# Designing a minibinder for a thioredoxin-like protein

The target is a thioredoxin-like fold domain-containing protein from Alphaproteobacteria.

Target sequence: MNELKLIAIITVMTVGGMSKAFADQMVFVHSPGCMYCQMWREEILPIYHKTAEGKRLPLREVNLDKGMPDDLKDLAYPSFTPTFIIVDSENHEVGRILGYNPEFFWGFVQKFIRKIDPKFES

Starting binder sequence: MSNLSPEERALLKRILKRQRKRYNKKFRKMEESGEIDDVELQRMMLMMQPIFDAMEALIEQDD

The predicted pose of the binder on its target:
């Protein structure tokens, strides 16, 4: 087996091992006994993944009582629940939504999505 | 517990609904203008929403 064939095999295996991808996320920061968190779970959660916004920003739930996960520790610590943090594929914060107001929630989500995807259509 | 007449309850509901609409309209204008930071605007909204929701709950209370 010549060295060119060995190099080609190694190159293909290293490229083929890059199946991991970071995704843009909606980080839902919640706590027990949070009334507006419960309201969001009842009104939005059942349909979230069916919306264009929910497909664009897969949901990640974070219980604030357990602390922020290590990969999100560099984000400004939420002082309030619910807090919805939109992060890009590198876990940089695009924007955040404080509390849950049904009249404004989707508008803010769309506004923040357009910062990373200006052609987004809901 | 205090008793509201049906007419008093209806009036309070209408006043509260009108005030909630006025504040939400003001917030939309502020958001559309871009003159205020989004986080700062949302903090103002956080102050008002639970006040309106609590007053609605008290008006709906039957006792």
């Amino acid at each position: 087996m010549n060295e060119l064939k060995l190099i080609a095999i190694i190159t293909v295996m290293t490229v083929g091992g890059m199946s991991k991808a970071f995704a843009d996320q909606m980080v839902f920061v919640h706590s027990p006994g949070c009334m507006y968190c419960q309201m969001w779970r009842e009104e939005i959660l059942p349909i979230y993944h069916k919306t264009a916004e929910g497909k664009r920003l897969p949901l990640r739930e974070v219980n604030l009582d357990k602390g922020m996960p290590d990969d999100l520790k560099d984000l400004a610590y939420p002082s309030f629940t619910p807090t919805f943090i939109i992060v890009d594929s590198e876990n940089h914060e695009v924007g955040r939504i404080l509390g849950y107001n049904p009249e404004f929630f989707w508008g803010f989500v769309q506004k923040f999505i357009r910062k990373i995807d200006p052609k987004f259509e809901s | 517990m205090s008793n509201l007449s049906p007419e008093e309850r209806a009036l309070l509901k209408r006043i509260l609904k009108r005030q909630r609409k006025r504040y939400n309209k003001k917030f939309r204008k502020m958001e559309e203008s871009g003159e205020i930071d989004d986080v700062e605007l949302q903090r103002m909204m956080l102050m008002m929403q639970p006040i309106f929701d609590a007053m609605e709950a008290l008006i709906e209370q039957d006792d």

All structures and all effects of mutations described here come from computational prediction, not from measurement.

Trial 1. The starting binder is the first parent, the best design so far, against which mutations are judged. Q42E changes a helix 2 glutamine that hydrogen-bonds to the backbone of target R96 and L98 and touches I97, L98 and F108. The mutation is predicted to impair binding severely, and no reliable complex emerges. Glutamate has nearly the same shape but lacks the amide hydrogens, so it probably places a negative charge where the target backbone needs a donor.

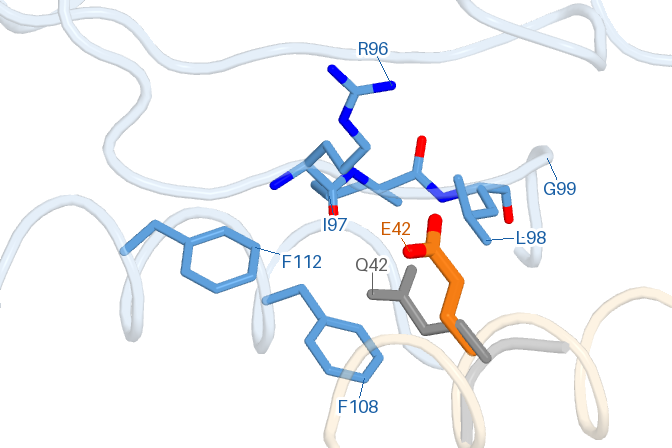
Q42E laid onto the parent's pose, with the old side chain gray, the new one orange, and target residues including R96, L98 and F108 blue. Only one of the repeated predictions is pictured each time, with dashes for its possible hydrogen bonds; the discussion ignores those that don't recur across predictions.

Trial 2. L46A shortens a helix 2 leucine that rests against target F80 and L98. The change is predicted to be harmless but brings no gain, so the parent stays. A46 reaches only F80, and binder D38 loses contact with target F108. The full leucine side chain appears dispensable here.

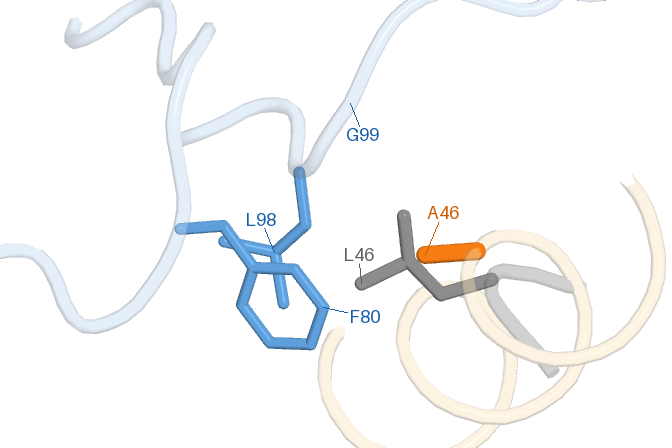
L46A beside target F80, L98 and G99.

Trial 3. M48V and D53G both fall in helix 2. M48 has no consistent target contact, while D53 lies against target Y36 and hydrogen-bonds to it. Predicted affinity is higher, and this variant becomes the parent. G53 bonds to Y36 through its backbone, and V48 stays out of the interface. Binder R28 loses its salt bridge to target E103, and binder E31 its contact with target F108. Removing the aspartate may let the helix settle against Y36, although neither mutation is tested alone.

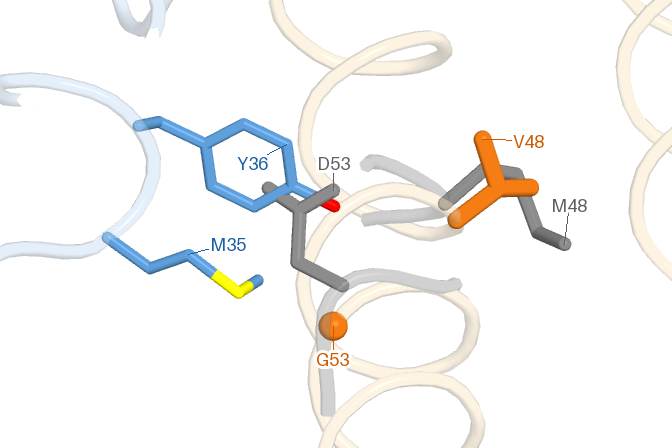
D53G and M48V with target M35 and Y36, the old binder laid onto the new pose.

Trial 4. R28Y in helix 1 is combined with D38W and Q49T in helix 2. On the target, R28 bonds to the E103 backbone and touches F104, D38 contacts F108 and forms a salt bridge with K111, and Q49 touches Y36. The result is a large predicted loss, and the binder cannot be placed with confidence. Removing the charge at position 38 or crowding the interface with two rings could be responsible, as could the threonine.

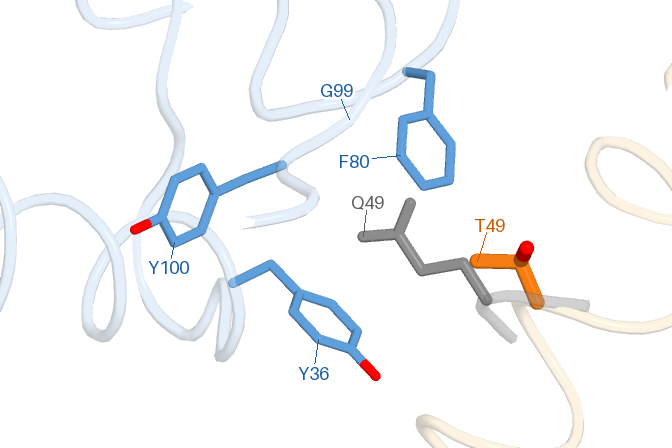
Q49T overlaid on the parent's pose, near target Y36, G99 and Y100.

Trial 5. R28W, Q49L and E56V make three polar positions hydrophobic. R28 contacts target E103 and F104, Q49 meets target Y36, and E56, farther along helix 2, grazes target M35 and Y36. Together they are predicted to destabilize the complex greatly. With no dependable structure to inspect, the loss cannot be assigned to any one of them.

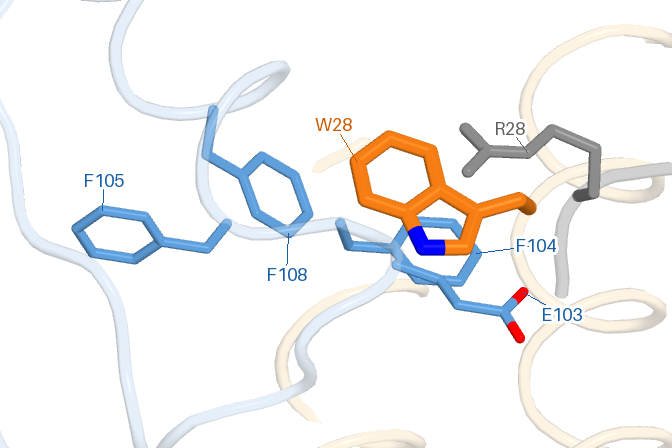
R28W overlaid on the parent's pose, near target E103, F104 and F108.

Trial 6. N24Y and R28Y put tyrosines on successive turns of helix 1. N24 hydrogen-bonds to target N101 and E103, R28 bonds to the E103 backbone, and both lie against target F104. Predicted affinity is far lower, and the binding mode becomes uncertain. Two bulky rings probably cannot reproduce this polar network. Every variant with an aromatic residue at position 28 has fared badly, though always in company with other mutations.

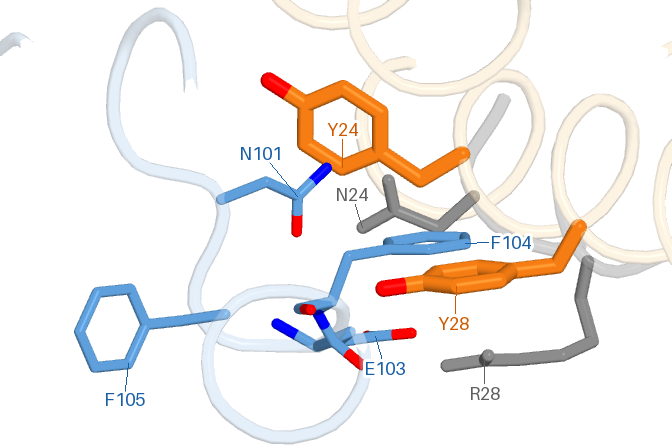
N24Y and R28Y laid onto the parent's pose, beside target N101, E103 and F104.

Trial 7. E31W replaces a helix 1 glutamate that touches target F104 and forms a salt bridge with K111. It is predicted to be harmful. W31 contacts target F104 and F108 but gives up the salt bridge. Binder R28 regains its ion pair with target E103, and binder L41 now meets F104, while binder F27 loses its hold on that ring. The tryptophan may displace better packing than it supplies.

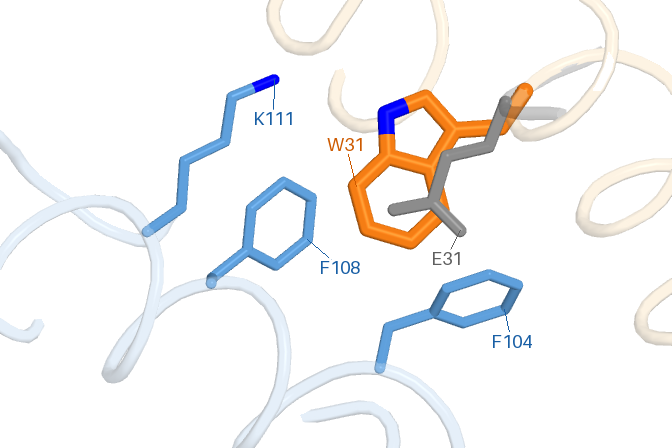
E31W with target F104, F108 and K111.

Trial 8. R28K and Q49N are conservative changes to the arginine that contacts target E103 and F104 and the glutamine that touches target Y36. The pair is predicted to impair binding. K28 keeps the arginine's contacts, and N49 still touches Y36 while adding a hydrogen bond to it from its own backbone. These contacts do not explain the loss.

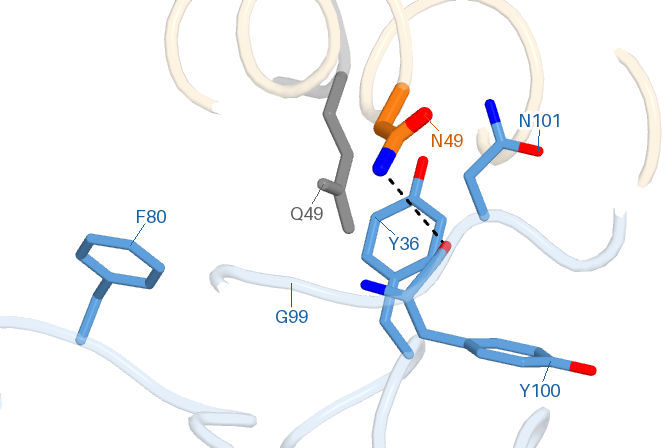
Q49N near target Y36, Y100 and N101.

Trial 9. F27V in helix 1 accompanies Q42T and M45D in helix 2. On the target, F27 rests on F104, Q42 bonds to the R96 and L98 backbone and touches F108, and M45 lies among N101, F104 and F108. A large predicted loss follows, with no trustworthy pose. Each change is a plausible cause: valine removes a ring, threonine is probably too short to reach the strand, and aspartate brings charge to an aromatic patch.

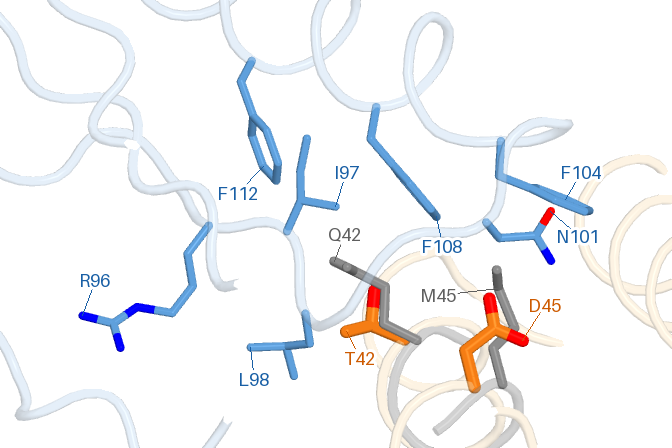
Q42T and M45D laid onto the parent's pose, with target R96, L98, F104 and F108.

Trial 10. Q49M, P50I and A57Q all lie in helix 2. Q49 touches target Y36, whereas P50 and A57 make no lasting contact. The combination is predicted to improve binding and becomes the parent. M49 spreads across target Y36, G99, Y100 and N101, and its backbone bonds to Y36. I50 reaches target F80 and Q57 brushes target M35, while binder D38 leaves target F108. Broader hydrophobic packing may help, as may removing a proline from the helix, but the contributions cannot be separated.

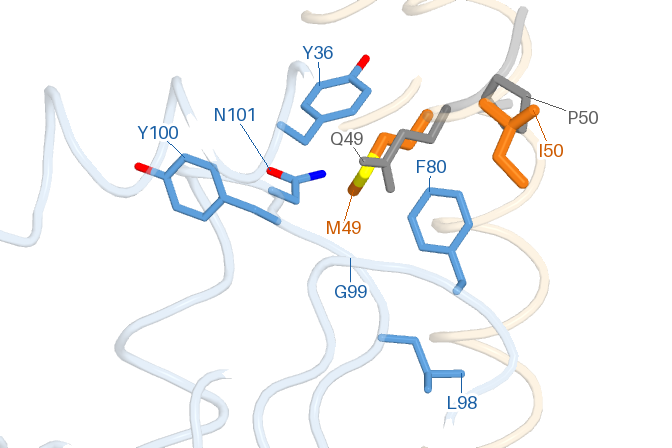
Q49M and P50I with target Y36, F80, G99, Y100 and N101.

Trial 11. R28Q alone replaces the arginine that bonds to the backbone of target E103 and lies along F104. Predicted affinity is lower. Q28 still touches F104 but lacks the hydrogen bond. Binder E31 gains a salt bridge to target K111, while binder M49 loses target G99 and binder G53 loses its bond to target Y36. A long, positive side chain at position 28 may help hold the whole binder in register.

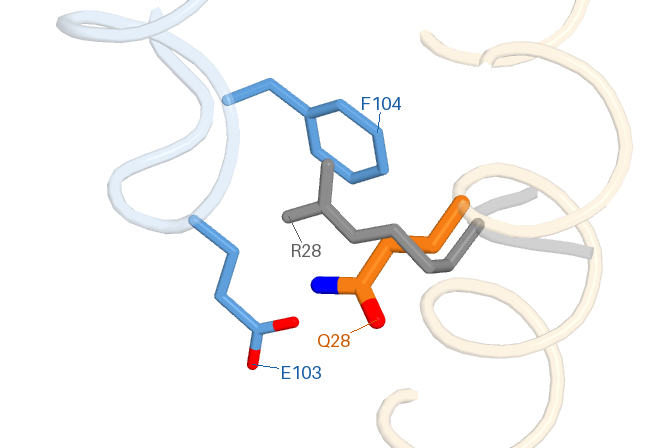
R28Q beside target E103 and F104.

Trial 12. F27L exchanges the helix 1 ring that rests on target F104 for a smaller aliphatic group. It is predicted to destabilize the complex strongly. L27 only skims F104, binder N24 loses its bond to target E103, and binder L46 parts from target L98. New contacts from binder E31 and L41 to target K111 and F108, respectively, do not compensate. Hydrophobicity alone seems insufficient, and the ring's size and shape probably matter.

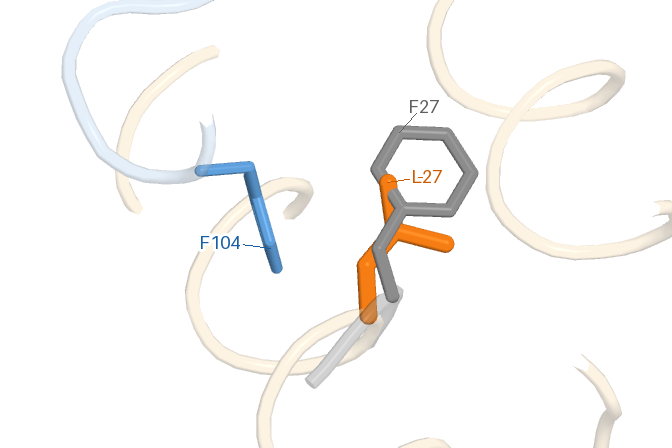
F27L next to target F104.

Trial 13. K21R alters a helix 1 lysine that scarcely reaches target E103, and Q42F replaces the glutamine bonded to the backbone of target R96 and L98. Predicted affinity falls sharply, and no well-defined complex is found. Q42F is the likelier cause, since phenylalanine is bulky and, like the glutamate of trial 1, offers no side-chain hydrogen bond donor. An effect of K21R is not excluded.

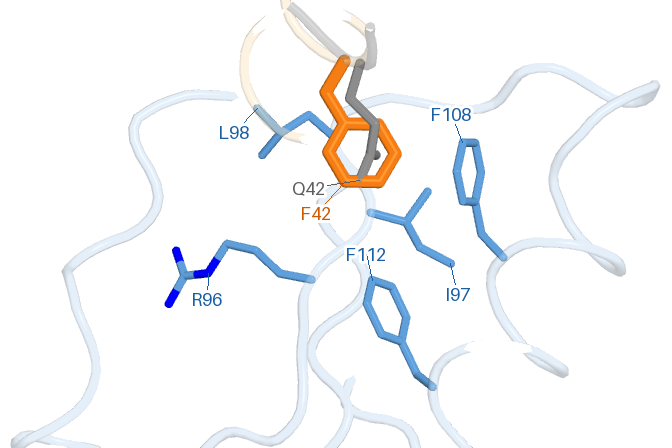
Q42F with target R96, I97, L98 and F108.

Trial 14. Q19E and E31F in helix 1 come with the reversion M49Q. Q19 has no regular partner, E31 lightly touches target F104 and K111, and M49 covers target Y36 and the loop from G99 to N101. The set is predicted to be very harmful, leaving the binder's placement unresolved. Both a ring at position 31, as in trial 7, and a more polar residue at position 49 may contribute.

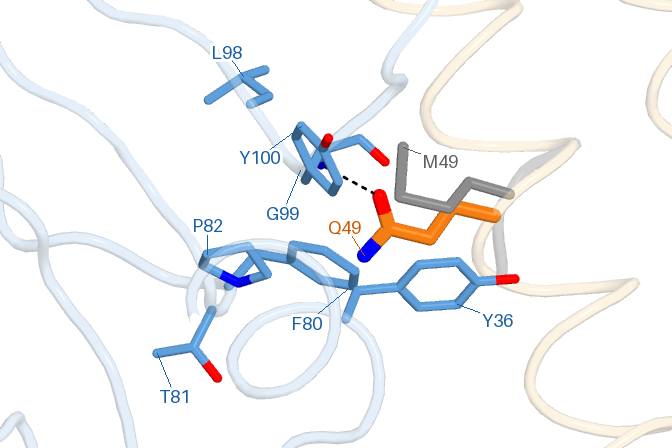
M49Q near target Y36, F80, G99 and Y100.

Trial 15. E31P and M49E change the glutamate at the edge of target F104 and K111 and the methionine against target Y36, G99, Y100 and N101. The predicted loss is large. P31 makes no stable contact, and E49 has only a hydrogen bond to Y36. Binder L46 loses target L98, binder G53 loses its bond to Y36, and binder R28 trades its bond to the target E103 backbone for a salt bridge. Proline may distort helix 1, and a carboxylate probably suits the methionine's site poorly.

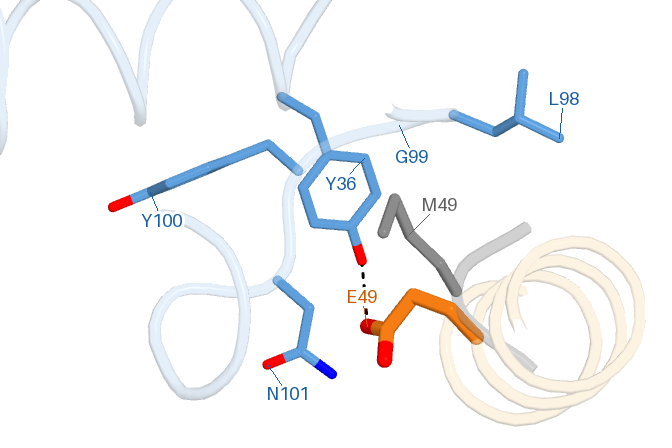
M49E with target Y36, G99, Y100 and N101.

Trial 16. F27V removes the ring that meets target F104, and D38Y replaces the aspartate paired with target K111. The two are predicted to impair binding greatly, and no credible pose results. Trial 12 suggests that losing F27 could be enough, although the missing salt bridge may add to the cost.

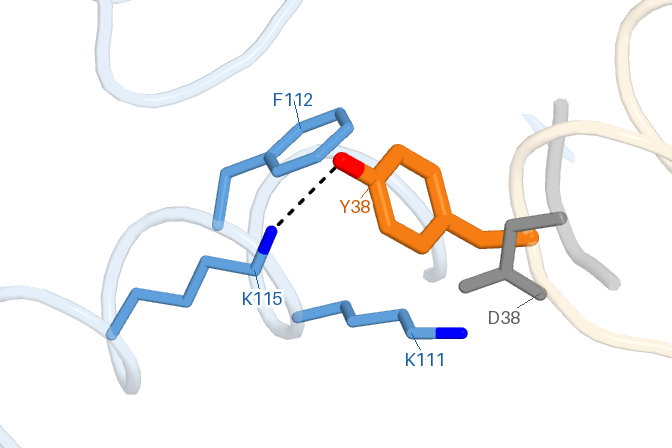
D38Y overlaid on the parent's pose, near target K111, F112 and K115.

Trial 17. M49L puts a branched hydrophobic side chain in place of the methionine that contacts target Y36, G99, Y100 and N101. It is predicted to stabilize the complex, and the variant becomes the parent. L49 keeps the backbone bond to Y36 and all the packing except that with N101. Added contacts therefore cannot explain the gain, but the less flexible leucine may fit more snugly or lose less freedom on binding. Leucine also occupies this position in trial 5, which suggests that the accompanying mutations or the different parent account for that loss.

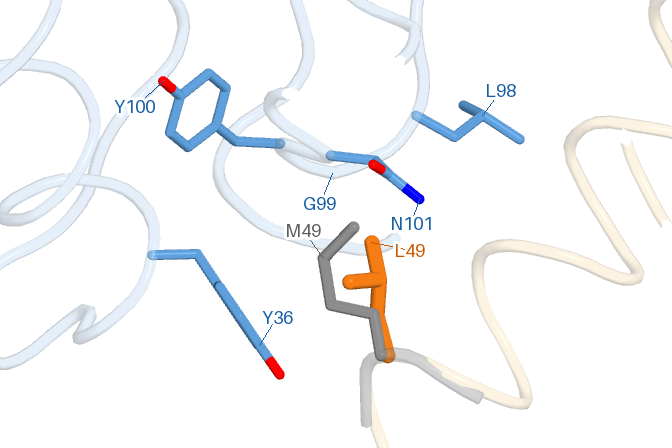
M49L beside target Y36, G99, Y100 and N101.

Trial 18. L41Y enlarges a helix 2 leucine that makes only glancing contact with target F108. Predicted affinity is much lower, and the complex can no longer be modelled reliably, so L41 stays. The larger, more polar tyrosine may crowd the interface or disturb the binder's own packing.

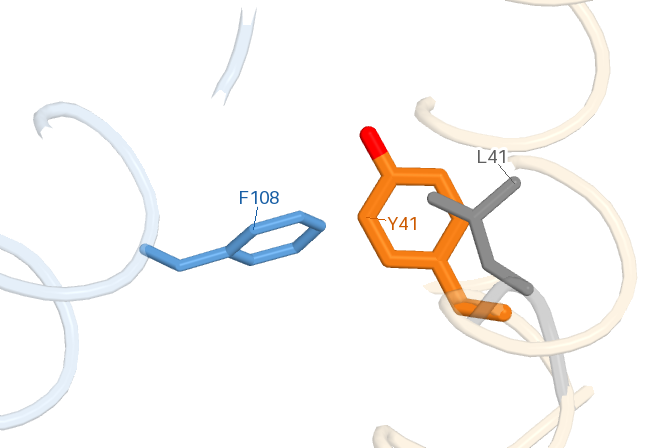
L41Y next to target F108.

The best design overall comes from trial 17. It carries M48V, Q49L, P50I, D53G and A57Q and is predicted to bind far better than the starting binder, with a confidently modelled interface.

Final binder sequence: MSNLSPEERALLKRILKRQRKRYNKKFRKMEESGEIDDVELQRMMLMVLIIFGAMEQLIEQDD

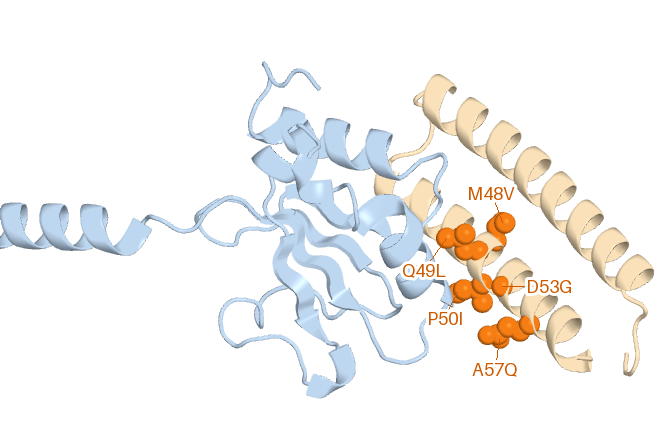
The final complex, with the target pale blue, the binder pale orange, and side chains that differ from the start as orange spheres.

The predictions favor a binder that covers the target's F104 and F108 while making a few well-placed hydrogen bonds. The clearest preferences are phenylalanine at binder position 27, against target F104, and glutamine at position 42, bonded to the backbone of target R96 and L98. Even leucine at the first or glutamate at the second brings a large predicted loss. Arginine is favored over glutamine at position 28, where it reaches the target E103 backbone. Binder N24 bonds to target N101 and E103, binder M45 lies on the aromatic patch, and binder D38 pairs with target K111, although none of these three is tested alone.

Near target Y36, the predictions favor a hydrophobic residue at binder position 49, with leucine ahead of methionine. Isoleucine at 50, against target F80, and glycine at 53, bonded to Y36, each belong to a favorable combination. Binder R20 also hydrogen-bonds to Y36 in the final model, and position 46 tolerates alanine in the starting design. The predictions argue against aromatic replacements at positions 31 and 41. Less certainly, because the evidence comes from combined mutations, they also disfavor rings at 24, 28, 38 and 42, acidic residues at 45 and 49, and proline at 31.